Side-chain replacements in a nanobody against a DUF167 protein

The target is a bacterial DUF167 domain-containing protein.

Target sequence: MFIKLKVHPGARRDKLLKKAPDAYEIWTKSPPERGLANASALRQLSIALGIDVKKIMLIKGATSPAKIVKIISPEIEK

Starting nanobody, numbered sequentially along the chain: QWQLVESGGGLVQAGGSLRLSCTASGFKLSDYLSGWYRQTAGNEREWVAFITGDNTILYADSVKGRFTISRDNAKNTVYLQMNSLKPEDTAVYYCAARKLFRRKPLHWGQGTPVTVSS

Folding the sequences together gives this model.
């Protein structure tokens, strides 16, 4: 399953907005450098989905606010 | 025994405000992802707003900017401040608590009806 993310680094607080089953907007206090915002965003998504963050793989957009992730859990699929 | 008790629902005109409260007993809300689902007739319960023990906040897009979730740990109570209400916000609102690694809530309230008239 693929999910679209829009990530806002350097925000005042951690916040997630569920836009659709496959689309989320995420604010993180983490800075954009060295993957810190990406790691925070994937953790917030894991909380929203109720899965371990290890089951979420960043496919596209590592250096862009617009990202695509894949959920690596074939048996849980959805 | 574990319970969630909602209050604060009712009838309000469009543009109005309501504040929902949900008090837990038998467990600490701060150990859970806690918040609110809502359900209209003939539809599944939809995700509205949730807060984690470390104050990460999650909203559905349909309520962003209008609804605010908060928690008072001393009262073991989670609140949903609903402003700028619209007729499409009419639903039964359910308090729920969920473990971070489970998609389905472990605890549900009985629901509090909210009706928004135009």
């Amino acid at each position: 399953m693929f999910i679209k993310l829009k990530v806002h680094p350097g925000a005042r607080r951690d916040k997630l907005l569920k836009k659709a089953p496959d689309a989320y907007e995420i604010w993180t206090k983490s800075p954009p450098e060295r993957g810190l915002a990406n790691a925070s965003a994937l953790r917030q998504l894991s909380i929203a989905l109720g899965i371990d963050v290890k089951k979420i793989m960043l496919i596209k957009g590592a250096t862009s606010p617009a990202k695509i992730v894949k959920i690596i859990s074939p048996e849980i699929e959805k | 025994q574990w319970q969630l008790v909602e209050s604060g629902g009712g009838l309000v005109q469009a543009g109005g405000s309501l504040r929902l409260s949900c008090t837990a007993s038998g467990f600490k809300l701060s150990d859970y992802l806690s918040g609110w689902y809502r359900q209209t007739a003939g539809n599944e319960r939809e995700w509205v707003a949730f807060i984690t023990g470390d104050n990460t906040i999650l909203y559905a897009d349909s309520v962003k900017g209008r609804f605010t979730i908060s928690r008072d740990n001393a009262k073991n109570t989670v609140y949903l401040q609903m402003n700028s209400l619209k007729p499409e916000d009419t639903a039964v609102y359910y308090c729920a608590a969920r473990k971070l690694f489970r998609r389905k809530p472990l605890h549900w309230g009985q629901g509090t009806p909210v009706t928004v008239s135009s």

Every structure and binding effect here is a computer prediction, with nothing measured.

The first mutant makes the replacement R102->N in the binder's CDR3 loop, where the arginine only grazes target G50. Which way does affinity shift? Sharply downward, by prediction. No reliable bound arrangement emerges, and so faint a contact does not explain so large a loss. The starting nanobody remains the working design.

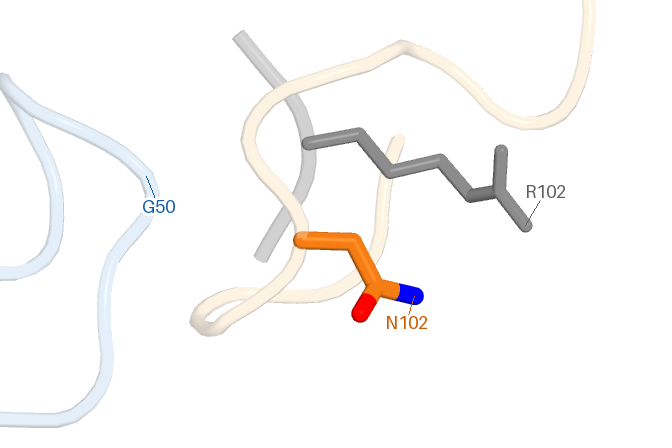
Binder replacement R102->N is shown near target G50, with the old side chain in gray, the new one in orange and the target in blue. Dashes in these pictures mark polar contacts in a single prediction; the discussion ignores those that don't recur across predictions.

Also in CDR3, R98 makes a hydrogen bond to the backbone of target I47. Is R98->L one to keep, cut or shrug at? Cut it, as predicted binding is far worse. The mutant cannot be placed on the target with confidence, perhaps because a leucine side chain has no way to donate that hydrogen bond.

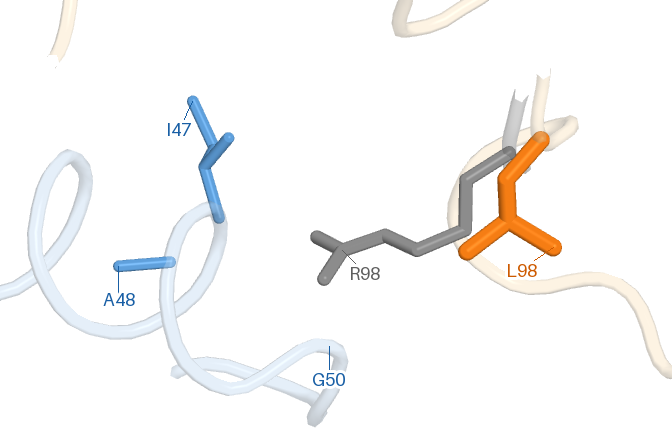
R98->L is laid onto the working design's pose beside target I47, A48 and G50.

Binder F101 rests against target I51 and D52. Might F101->P be expected to bind more poorly? Yes, much poorer binding is expected, and no convincing complex forms. Proline removes the aromatic ring and restricts the CDR3 backbone, and either effect could be responsible.

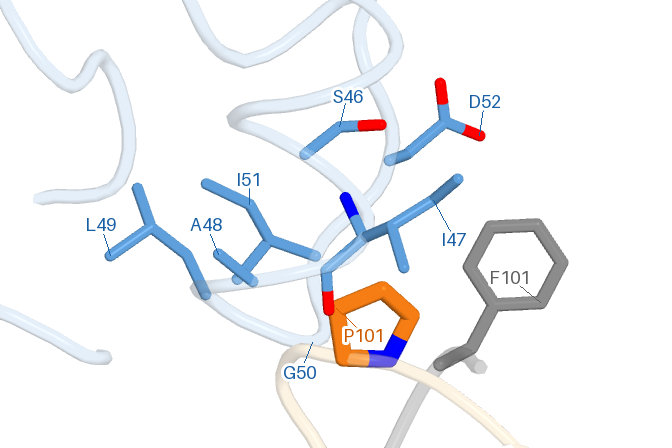
F101->P is overlaid on the working design's pose, with target residues S46 through D52.

In CDR1, binder L33 leans on I47 of the target's helix. What does L33->W do to affinity? It greatly lowers the predicted affinity and leaves the binding position uncertain. Both side chains are hydrophobic, but tryptophan may be too bulky for the space beside the helix.

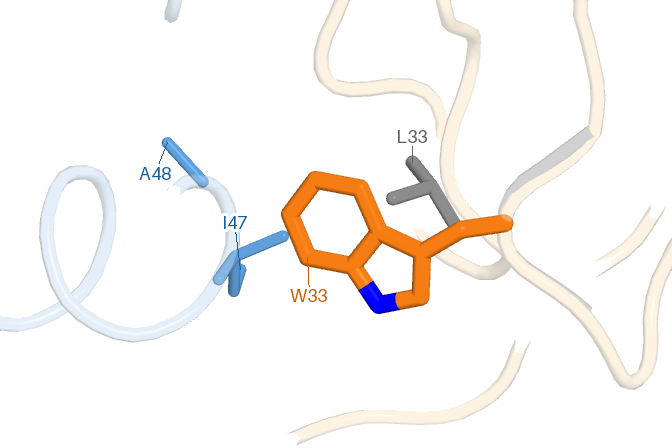
L33->W is laid onto the working design's pose near target I47 and A48.

R98->V returns to the binder arginine that bonds to the backbone of target I47. Would this mutant be preferred over the working design? No, the working design is predicted to bind far better. The mutant finds no dependable pose, plausibly because short, nonpolar valine offers neither arginine's reach nor its hydrogen bond.

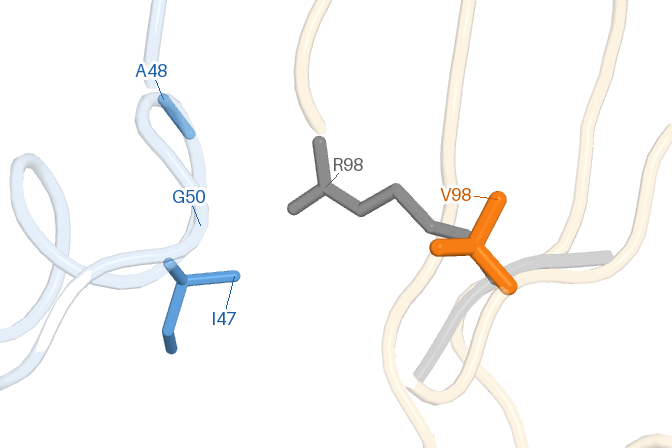
R98->V is overlaid on the working design's pose beside target I47, A48 and G50.

In CDR2, binder T56 touches target D14 and Q44. After T56->L, does binding go down? No, predicted binding goes up by a large margin, and this mutant becomes the working design. L56 keeps both contacts and also reaches target K15 and I47. Elsewhere, binder W47 gains contact with target L16, while binder I57 loses a backbone hydrogen bond with target D14. The larger, greasier leucine probably fills the space between the target's strand and helix well enough to outweigh that loss.

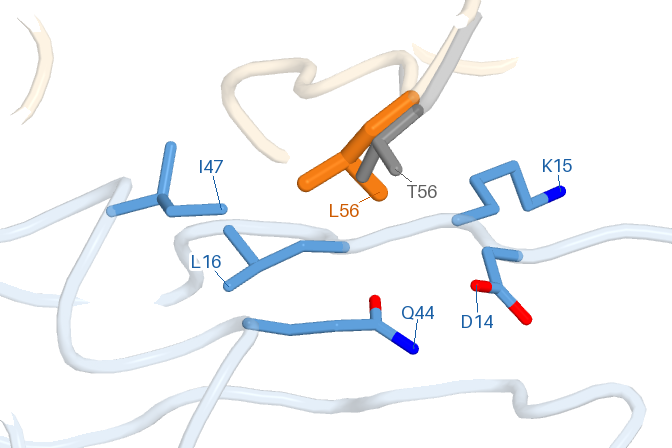
T56->L is shown with target D14, K15, L16, Q44 and I47.

The next mutant pairs T52->S with N55->D in CDR2. Binder T52 brushes target I47, and the backbone of binder N55 hydrogen-bonds to target R13. In which direction does affinity move? Neither, as predicted affinity is about the same, and the pair is not carried forward. S52 has no lasting target contact, D55 only skims target D14, and binder L56 loses touch with target K15. These particular contacts seem to matter little, though the two replacements could offset each other.

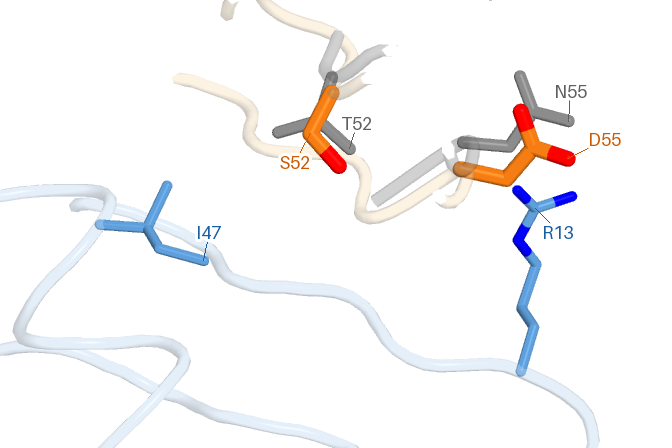
T52->S and N55->D are shown with target R13 and I47.

In the working design, binder R98 now hydrogen-bonds to the backbone of target I47 and A48. What is the call on R98->W: keep, cut or indifferent? Cut, since modelled binding is far worse. No trustworthy complex emerges. Tryptophan can donate a hydrogen bond, but its rigid, uncharged ring probably cannot fit where arginine's slender chain does.

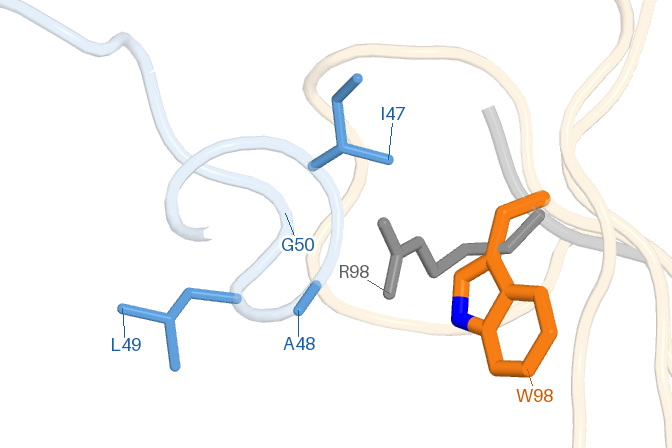
R98->W is laid onto the working design's pose beside target I47, A48, L49 and G50.

Binder I57 lies against target R13 and pairs backbone to backbone with target L16. Should we expect poorer binding from I57->L? No, it is predicted to bind better, and L57 joins the working design. Its partners are unchanged, so the contacts do not explain the gain. One possibility is that leucine, which branches farther from the backbone, sits more comfortably along R13.

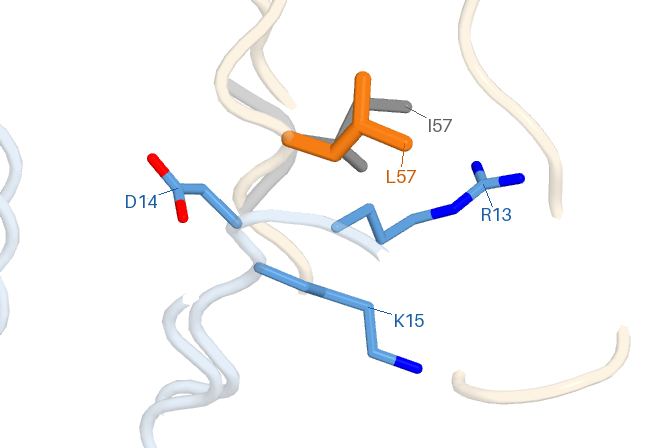
I57->L is shown with target R13, D14 and K15.

F101->Y and L106->D come together in CDR3. At this stage binder F101 rests on target D52, while binder L106 has no stable target contact. What does the pair do to affinity? It raises predicted affinity, and both replacements enter the working design. Y101 touches target I51 as well as D52, D106 stays off the target, and binder D61 gains contact with target L17. Better ring packing or an indirect effect of the new charge might help, but neither replacement can be credited alone.

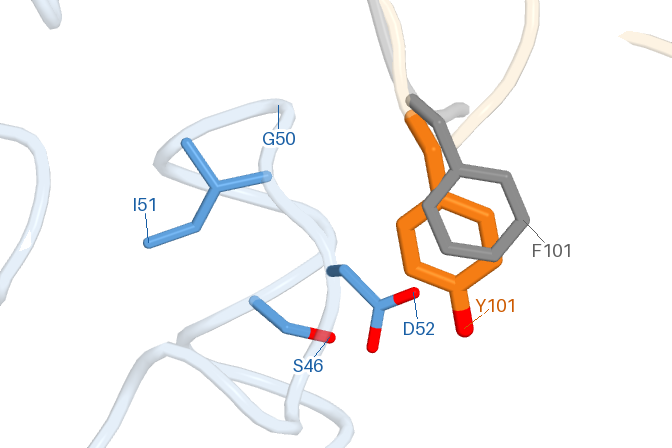
F101->Y is shown with target S46, G50, I51 and D52.

Binder L100 lightly touches target S46, I47 and G50, and its neighbour Y101 sits on target I51 and D52. Would a mutant with L100->P and Y101->F be preferred? No, the working design has the better predicted binding. F101 retains the ring's contacts, while P100 makes no persistent contact. Proline may remove useful surface or bend the loop, although the loss of tyrosine's hydroxyl could also contribute.

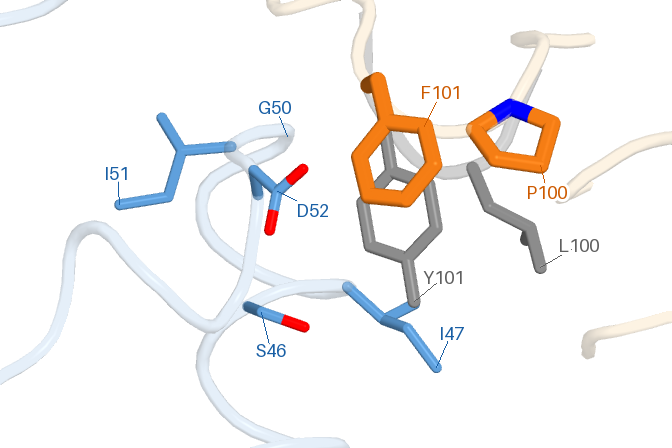
L100->P and Y101->F are shown with target S46, I47, G50, I51 and D52.

Back in CDR2, binder D54 forms a salt bridge with target R43. Does binding fall after D54->Y? Yes, it is predicted to fall steeply, with no well-defined bound position. Tyrosine removes the negative charge and adds a large ring, and either could disrupt the pairing with R43.

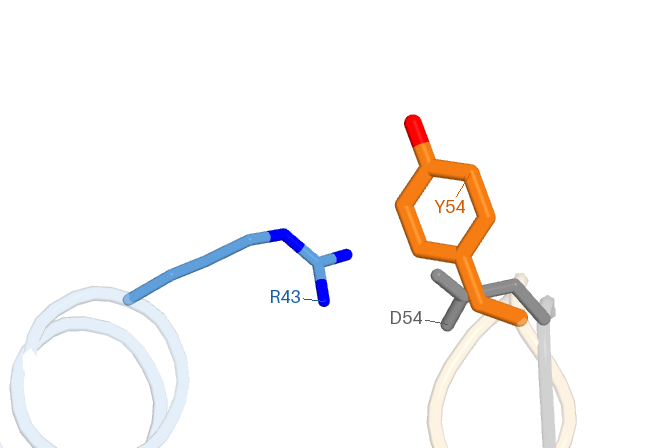
D54->Y is overlaid on the working design's pose next to target R43.

D54->S puts a small polar residue in place of that same partner of target R43. Which way does this move affinity? Far downward, according to the prediction, and again the complex is uncertain. Since a small neutral side chain fares badly as well as a large one, the lost charge is the likeliest shared cause.

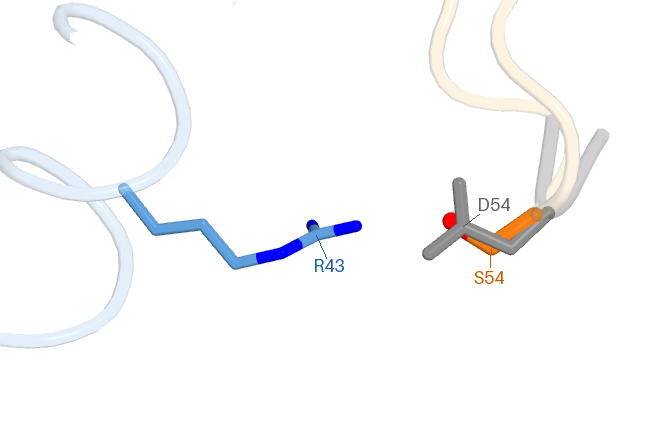
D54->S is laid onto the working design's pose next to target R43.

Binder L58 nestles against L16 on the target's strand and A48 on its helix. Should L58->V be kept, cut or treated as neutral? Cut, because computed binding worsens. V58 still touches L16 but loses A48, suggesting that valine is too short to span the two.

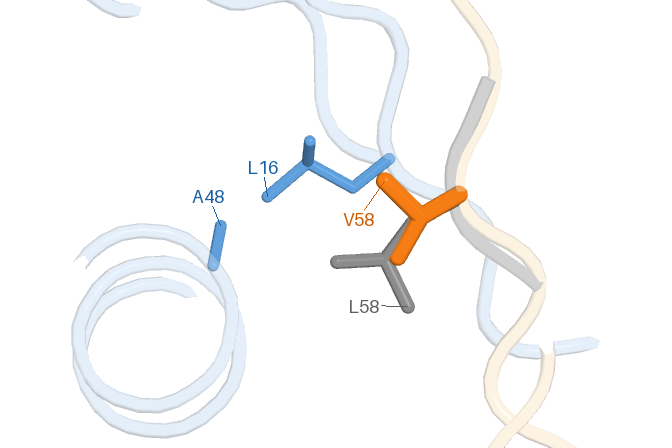
L58->V is shown with target L16 and A48.

Binder L57 lies along target R13 and shares backbone hydrogen bonding with target L16. Might L57->Q bind more poorly? No, similar binding is expected, and the working design keeps leucine. Q57 preserves the backbone pairing and hydrogen-bonds to R13, so a polar contact apparently makes up for the lost packing.

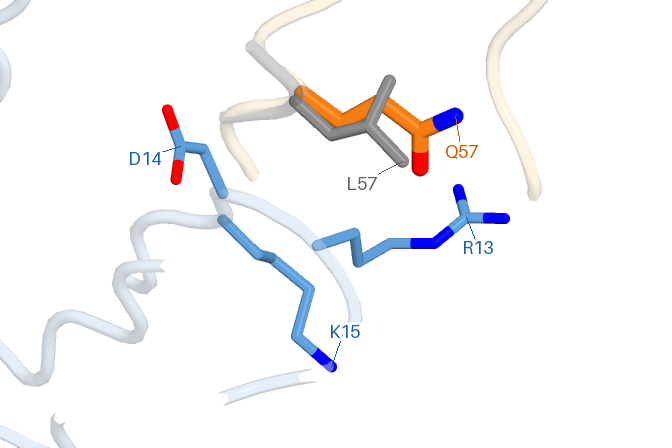
L57->Q is shown with target R13, D14 and K15.

Another mutant combines Y101->F, at the binder ring that touches target I51 and D52, with K104->S, at a binder lysine that makes no regular target contact. What happens to affinity? Nothing meaningful in the prediction, so the working design stands. F101 keeps the same partners, and S104 also stays clear of the target. Unless the replacements cancel out, the hydroxyl matters little, which would point toward L106->D in the earlier gain and L100->P in the earlier loss.

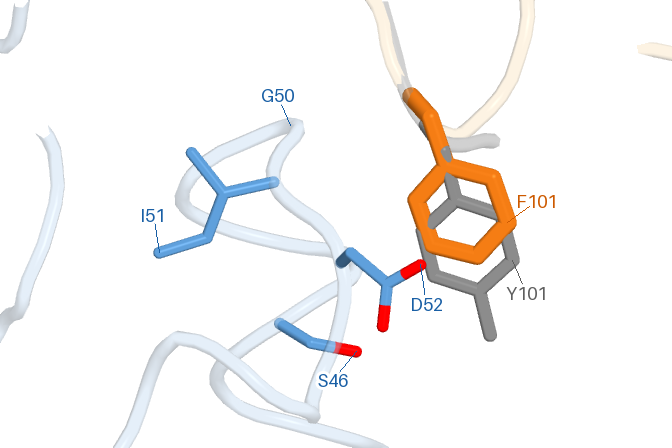
Y101->F is shown with target S46, G50, I51 and D52.

R98->V comes up again in the updated working design, where the arginine still bonds to the backbone of target I47. Is the mutant preferable in this setting? No, the working design is expected to bind far better. Once more there is no credible pose, so the gains elsewhere do not appear to make this arginine dispensable.

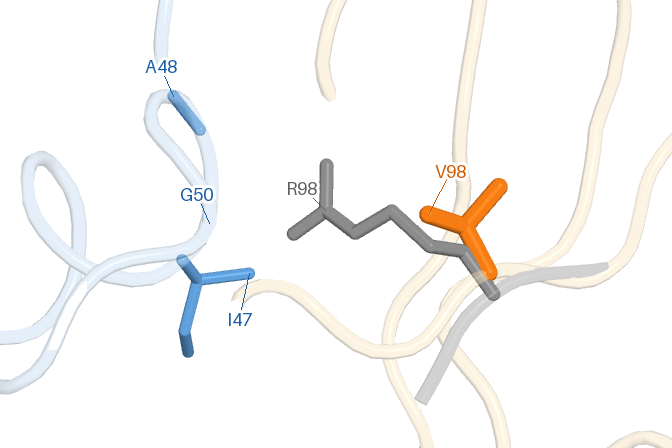
R98->V is overlaid on the working design's pose near target I47, A48 and G50.

R98->K swaps the binder arginine at target I47's backbone for another long, positive side chain. Does binding go down? Yes, predicted binding drops, though less severely than with leucine, valine or tryptophan. K98 merely brushes target I47 and G50 without the hydrogen bond, and binder T52 now rests against target I47. Charge and flexibility seem to do part of the job, with arginine's guanidinium group needed for the rest.

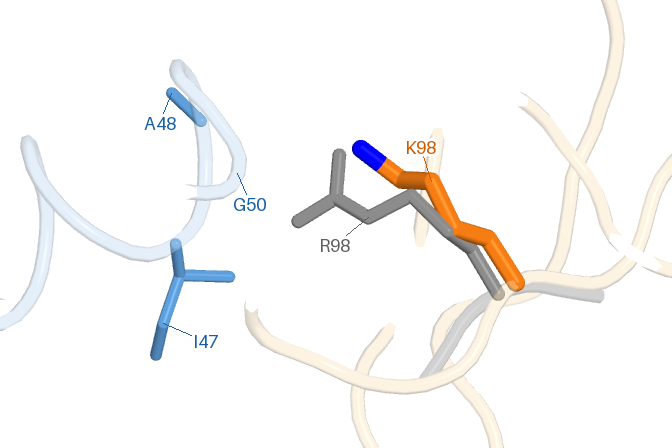
R98->K is shown with target I47, A48 and G50.

L58->Y places an aromatic ring where the binder's leucine meets target L16 and A48. In which direction does affinity shift? Strongly downward, by prediction. Y58 keeps both contacts, adds target Q44 and I47, and hydrogen-bonds to the Q44 backbone, but binder L56 loses target K15 and I47. The ring probably crowds its neighbour out of place, a reminder that extra contacts at one position can cost more elsewhere.

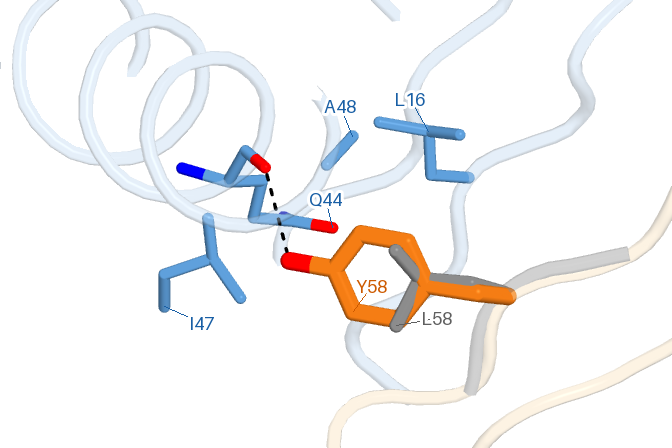
L58->Y is shown with target L16, Q44, I47 and A48.

The best design of the series carries T56->L, I57->L, F101->Y and L106->D. It is predicted to bind far better than the starting nanobody, and its interface is modelled with confidence.

Final sequence: QWQLVESGGGLVQAGGSLRLSCTASGFKLSDYLSGWYRQTAGNEREWVAFITGDNLLLYADSVKGRFTISRDNAKNTVYLQMNSLKPEDTAVYYCAARKLYRRKPDHWGQGTPVTVSS

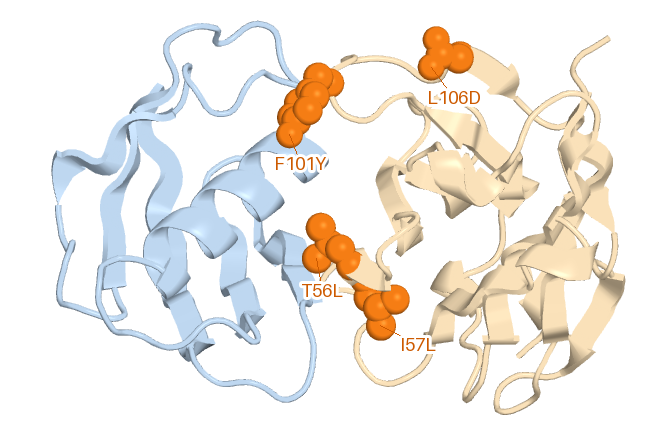
The whole final complex is shown with the target in pale blue, the binder in pale orange and the side chains that differ from the start as orange spheres.

Against this target, the predictions favor a CDR2 that runs alongside the target's strand, with the backbones of binder L57, Y59 and D61 bonding to the stretch at target L16 and K18. They favor leucine at binder positions 56 and 58 to bridge strand and helix. Threonine at 56 and valine at 58 appear too small, and tyrosine at 58 too large. Position 57 accepts leucine or glutamine beside target R13, while position 54 calls for aspartate's negative charge opposite target R43.

Along the helix and just beyond it, the predictions favor leucine over tryptophan at binder position 33, arginine at 98 to bond with the backbone of target I47, and an aromatic ring at 101 against target I51 and D52. Binder R102 is worth retaining despite its faint contact. Binder W47, K64 and R103 also line the interface, and salt bridges join binder D61 to target K19 and binder R103 to target E75, but no mutant tests these positions. The changes predicted to be worth avoiding are replacing R98, neutralizing D54, adding bulk at 33 or 58, and putting proline at 101 or, less certainly, at 100.